Designing a minibinder against Spx, one variant at a time

How do you hold on to a surface that mixes charged side chains, small polar groups and exposed backbone with only a little hydrophobic area? Every polar group buried there gives up water and needs a partner in return. That is the problem at this site on the regulatory protein Spx from Rhodobacterales.

Target sequence: MNHVYGIPNCTTVRKARKFMEAEGHEHAFTAFAKADDLPTLIRGWVERAGLETVLNARSATFQALDDVDKERAVADSAHAIALMSADPRLIKRPVLDTGAAVLTGFDEAAWRATL

Starting 94-residue minibinder: NWWDSLSRREQRRLRIRRMIEEAEEIQEELRDFLRRRFGPNAEERSEEGGEEAELRRELGEFIFESVDDMTLDELERTLRRMRRLLRRVRRIAQ

Predicted structure:
Amino acid sequence: MNHVYGIPNCTTVRKARKFMEAEGHEHAFTAFAKADDLPTLIRGWVERAGLETVLNARSATFQALDDVDKERAVADSAHAIALMSADPRLIKRPVLDTGAAVLTGFDEAAWRATL
Amino acid sequence: NWWDSLSRREQRRLRIRRMIEEAEEIQEELRDFLRRRFGPNAEERSEEGGEEAELRRELGEFIFESVDDMTLDELERTLRRMRRLLRRVRRIAQ
């Protein structure tokens, strides 16, 4: 079962979900804010796909963090997971979990190749 | 003076935070304008071209942007365009 996570009002998340529906890929959707155990989900994504895939370190939101938090986040995945759990805007979105793979951000070619 | 006591990195962080806040404030004002001017009559907007059709398209372009996900370069460029559109919208709303 494909599962998409993100922020419901985000244009990119909406595009990704429309793409899945148009291509006939069934999926569940969970908003980050509504996830039962977001820290455990994030940890699983990081373990499976790597921190660079999950953490949105290039975003202006990340760049606005204190230097200590930024340095810790890239050096220590546990700290990054805590930051993303406290502020889901720091998670690259959408997150696609196919069971076999974890993708972040919507890239039509990448998603088609994986789905 | 308080500002001058901050390191350059701290000044940069606060500037970025303010830009994100400003962009979000502009989005809300543009969204409010779109609802008032085009909301209930969106389907009646079958007219192609013209100044009003272009305005509606521009408003849609910025209202759904996820500014918190933008790189700094993207945010700076987008904010300049948002500010320009906001000034135009405020003139129309007078």

All structures here are predicted, and every change in binding comes from a computational assessment of them, with nothing measured.

At the start, the binder's first helix lays R13, I16 and I20 along the target's A60 to D66 stretch. Binder R9 forms salt bridges with target D67 and E71, and binder R17 hydrogen-bonds to the backbone of target A64. F64, in the binder's second helix, meets target T11 and R14. The following loop uses D68, D69 and M70 to reach target N56, A60, T61, R89 and R93. Each variant is made from the best design so far and compared with it, and substitution positions always refer to the binder.

1. Changing I to F at position 16 is predicted to hurt binding. The isoleucine, in the first helix, rests against target A60, Q63 and A64, whereas the variant cannot be placed confidently on the target. A rigid ring may be too bulky to lie against this target helix.

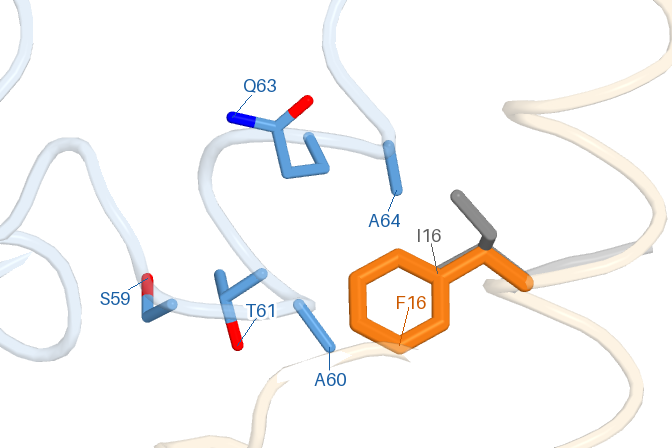
I to F at position 16, overlaid on the earlier design's pose, with the old side chain gray, the new one orange and target residues including A60, Q63 and A64 blue. These views use one predicted model apiece and draw its polar contacts as dashes; the discussion ignores those that don't recur across predictions.

2. With R to E at position 13, the binder is expected to underperform the starting design. This first-helix arginine lies along target A64, L65 and D66 and forms a salt bridge with that aspartate. No reliable binding geometry emerges for glutamate, plausibly because it turns an attraction into a repulsion.

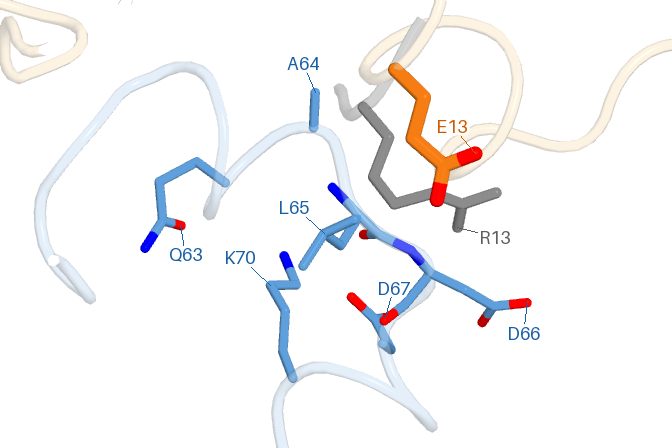
R to E at position 13, beside target A64, L65, D66 and D67.

3. Modelled binding of the variant with T to W at position 71 is impaired. The threonine sits in the loop before the third helix and only grazes target R58 and A60. With tryptophan the arrangement of the complex becomes uncertain, which suggests that a light contact need not mean spare room.

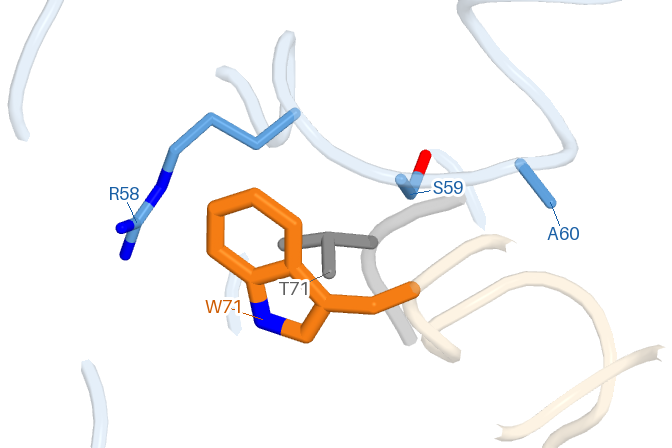
T to W at position 71, near target R58, S59 and A60.

4. The predicted outcome of I to L at position 20 is better engagement of the target. Both side chains reach from the first helix to target A60, so leucine's different branching may simply fit better. Elsewhere, binder D69 trades its hydrogen bond to target N56 for a salt bridge with target R93, and binder F64 loses its backbone hydrogen bond to target T11 and its packing against target R14. These mixed shifts do not clearly explain the gain. L20 is carried forward.

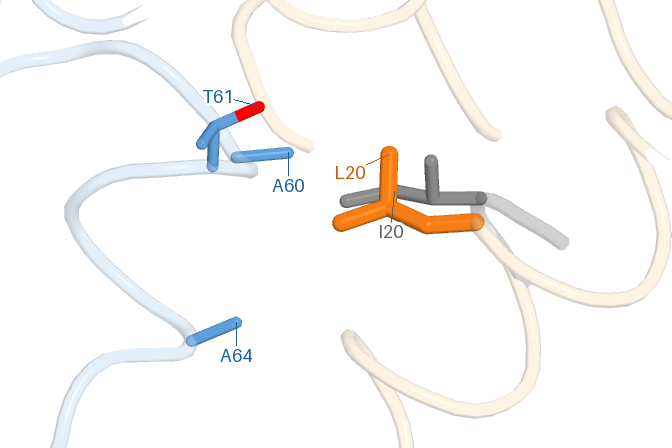
I to L at position 20, with target A60, T61 and A64.

5. For F to Y at position 64, computed affinity stays about level. In the best design so far, this second-helix ring only brushes target N9, T11 and R14, and tyrosine likewise skims N9 and T11. The added hydroxyl appears to find no useful partner, and F64 stays.

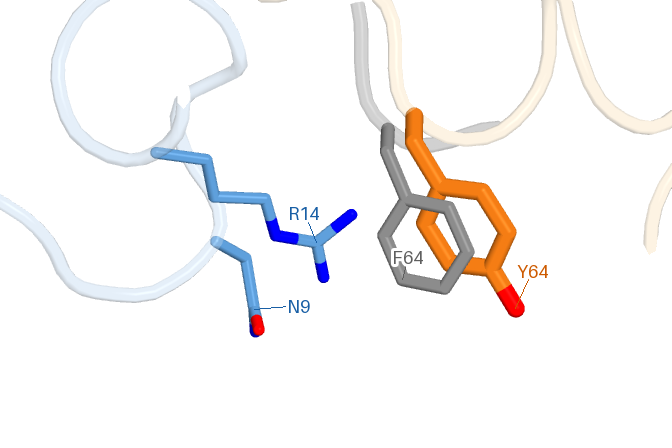
F to Y at position 64, near target N9 and R14.

6. Changing F to W at position 64 is roughly neutral for predicted binding. Phenylalanine's slight contacts give way to no lasting contact at all. Taken with tyrosine, this suggests that the choice of ring matters little here, and F64 again stays.

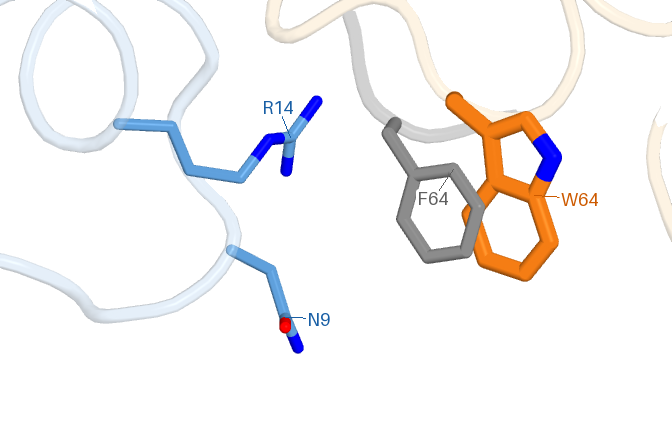
F to W at position 64, near target N9 and R14.

7. With S to Q at position 66, the binder is expected to perform much like the best design so far. The loop serine hydrogen-bonds to target R93, while glutamine leans on target C10. Binder D69 also regains its hydrogen bond to target N56 and loses its salt bridge with target R93. The exchanges may cancel out, and the serine is retained.

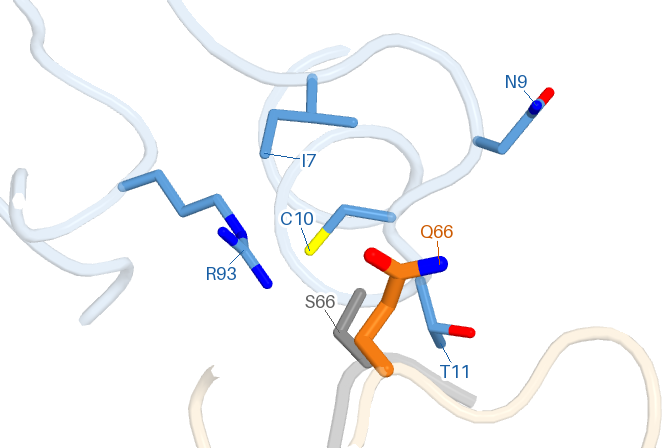
S to Q at position 66, with target N9, C10 and R93.

8. Modelled binding of the variant with L to R at position 75 is severely impaired. This third-helix leucine has only a glancing contact with target A60, yet the variant has no dependable placement. So slight a contact hardly explains the loss, and a long, charged side chain may instead disturb the binder's own packing.

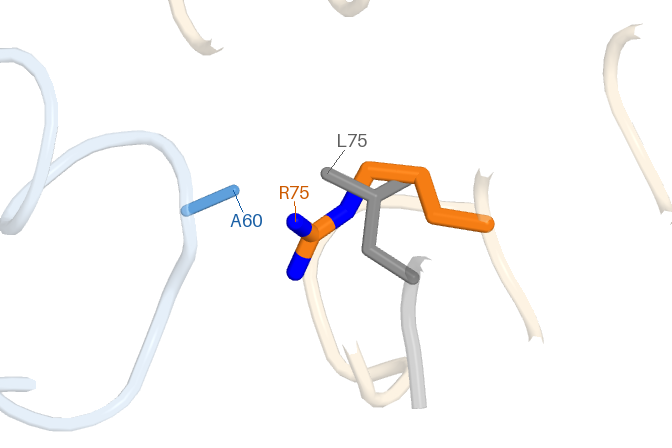
L to R at position 75, near target A60.

9. The predicted outcome of L to F at position 20 is a large loss of engagement. Leucine sits against target A60, and with phenylalanine no convincing complex emerges. Since leucine also ranks above isoleucine, this position seems to select for size and shape beyond mere hydrophobicity.

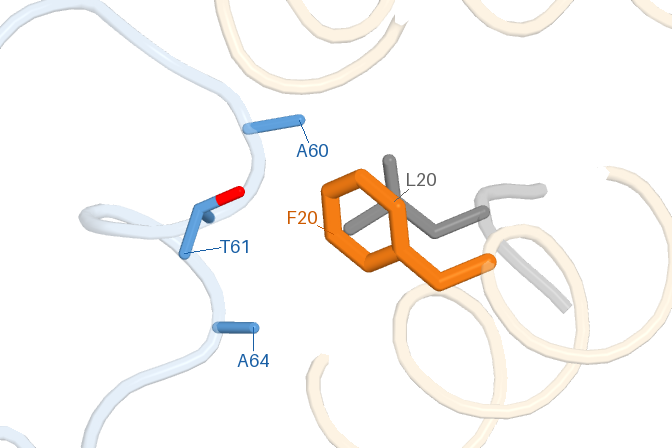
L to F at position 20, with target A60, T61 and A64.

10. For R to S at position 12, computed affinity is essentially flat. The first-helix arginine hydrogen-bonds to target Q63, while serine makes no persistent contact. Binder F64 recovers its backbone hydrogen bond to target T11, and binder S66 loses its bond to target R93. The arginine's contact looks dispensable, but the substitution is not adopted.

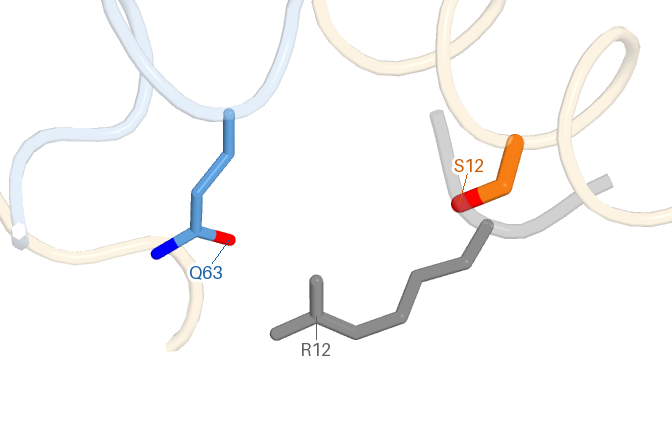
R to S at position 12, near target Q63.

11. Changing D to Q at position 69 is predicted to help binding. The loop aspartate lies against target R93 and forms a salt bridge with it. Glutamine keeps that packing, hydrogen-bonds to target N56 through its own backbone and side chain, and bonds to the backbone of target R89, I91 and R93. Binder F64 also regains its backbone bond to target T11. An amide can donate hydrogen bonds to backbone carbonyls, which a carboxylate cannot, and this, with the extra reach, probably outweighs the lost charge pair. Q69 is carried forward.

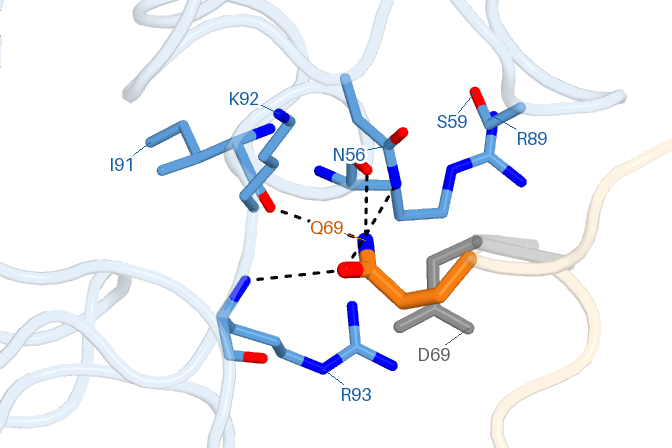
D to Q at position 69, among target N56, R89, I91 and R93.

12. With R to G at position 45 and Q to D at position 69, the binder is expected to underperform the best design so far. Loop position 45 has no stable target contact before or after. At position 69, the hydrogen-bond network gives way to the old salt bridge with target R93. Given variant 11, that reversal is the likely cause, though the glycine may contribute. Neither substitution is kept.

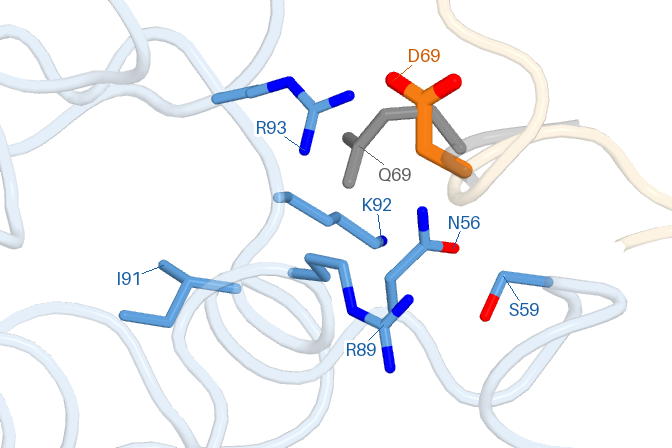
Q to D at position 69, among target N56, R89, I91 and R93.

13. Modelled binding of the variant with S to W at position 66 is impaired. In place of serine's hydrogen bond to target R93, tryptophan spreads over target I7, N9, C10 and R93, while binder Q69 loses its bond to the R93 backbone. The extra surface covered apparently does not repay the lost polar contacts.

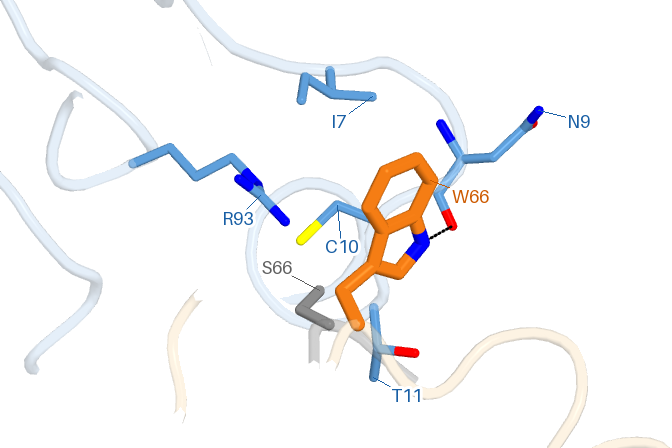
S to W at position 66, with target I7, N9, C10 and R93.

14. The predicted outcome of L to V at position 72 is improved engagement. At the start of the third helix, leucine scarcely reaches target A60, whereas valine settles against target A60 and Q63. The shorter, beta-branched side chain may allow a closer fit. V72 is carried forward.

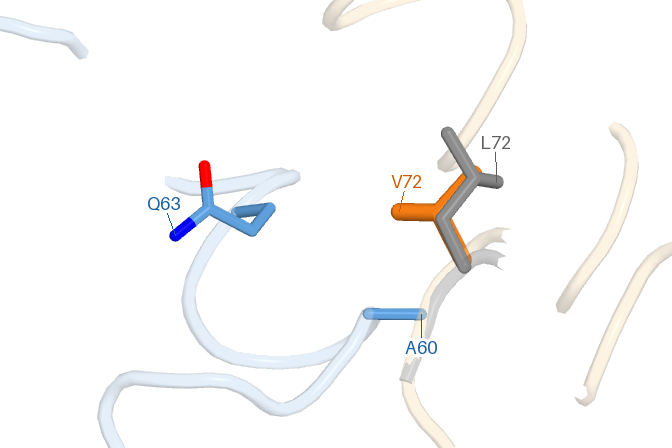
L to V at position 72, beside target A60 and Q63.

15. For I to R at position 16, computed affinity falls sharply. Isoleucine covers target A60, Q63 and A64, but the arginine variant yields no trustworthy pose. With phenylalanine also ranking lower, this alanine-rich patch seems to prefer a compact aliphatic partner, and a buried charge would add a further cost.

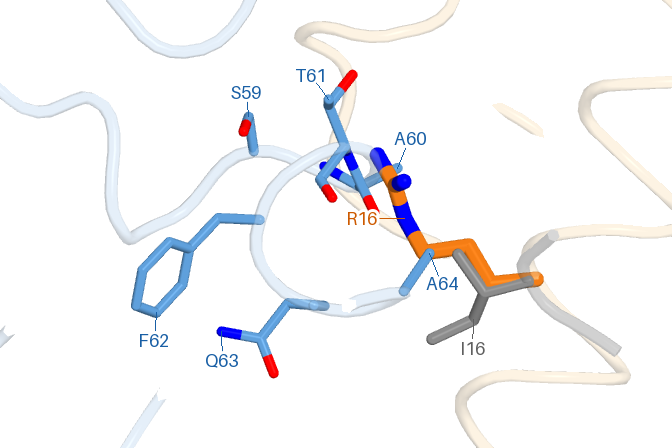
I to R at position 16, overlaid on the earlier design's pose, with target A60, Q63 and A64.

16. Changing Q to L at position 69 is predicted to hurt binding. Leucine still rests on target R93 but makes none of glutamine's hydrogen bonds to target N56, R89, I91 and R93. The side chains are similar in size, so the amide is probably what matters.

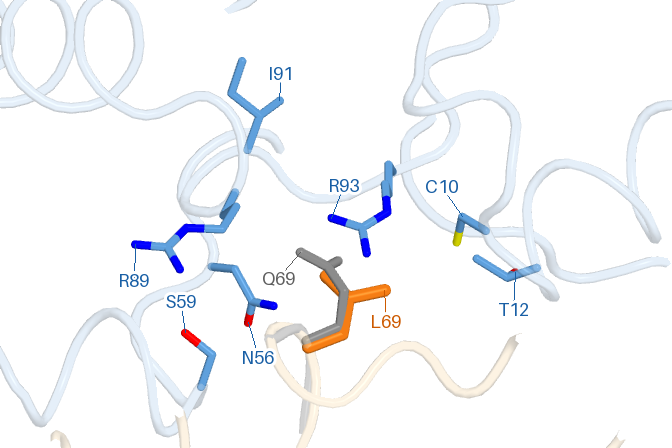
Q to L at position 69, among target N56, R89, I91 and R93.

17. With S to V at position 46 and S to D at position 66, the binder is expected to outperform the best design so far. Loop position 46 makes no sustained target contact in either form. At position 66, the hydrogen bond to target R93 becomes a salt bridge, and the aspartate also nestles against target C10 and T12, hydrogen-bonding to the side chain and backbone of T12. Binder F64 gains a backbone-to-backbone bond with target T11. A carboxylate suits a spot beside an arginine and the exposed NH groups at the start of a helix, but neither substitution is tested alone, so the gain belongs to the pair. Both are kept.

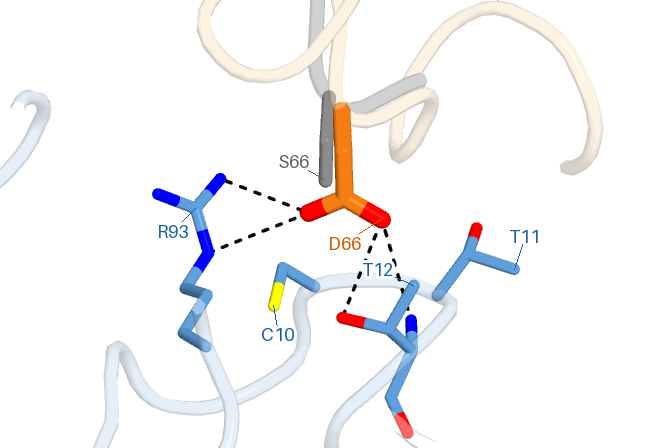
S to D at position 66, with target C10, T11, T12 and R93.

The best design overall is variant 17, which carries L20, V46, D66, Q69 and V72 and is predicted to bind far better than the start.

Final sequence: NWWDSLSRREQRRLRIRRMLEEAEEIQEELRDFLRRRFGPNAEERVEEGGEEAELRRELGEFIFEDVDQMTVDELERTLRRMRRLLRRVRRIAQ

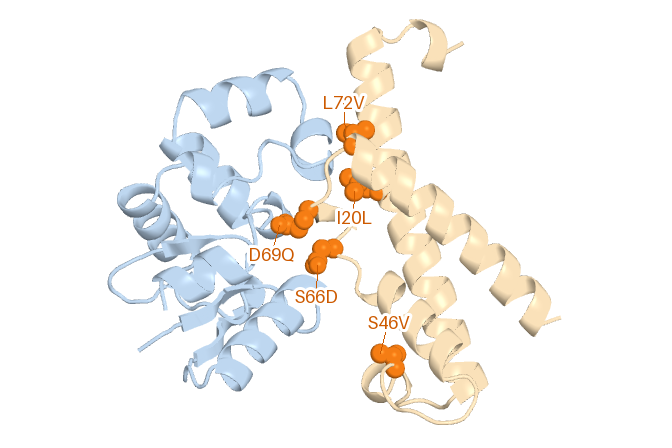
The whole final complex, with the target pale blue, the binder pale orange and the side chains that differ from the start as orange spheres.

So what does this target want? Over its A60, Q63 and A64 patch, the predictions favor modest aliphatic side chains on the binder: isoleucine at 16, leucine at 20 and valine at 72. Toward the target's acidic D66 and D67, they favor arginine over glutamate at 13, with binder R9 supplying a salt bridge nearby.

Around target N56 and R89 to R93, the predictions favor well-placed polar groups, most clearly glutamine at 69 to satisfy the target's backbone. Aspartate at 66, assessed only alongside valine at 46, links target T12 and R93. Binder E24, E47 and D68 pair with target R89, K18 and R93 respectively, and binder F64 and M70 provide backbone hydrogen bonds, although of these only position 64 is varied.

There is some freedom at binder position 12 and among aromatics at 64. The predictions argue against bulky rings at 16, 20, 66 and 71, arginine at 16 or 75, and exchanging the amide at 69 for an acid or a hydrocarbon.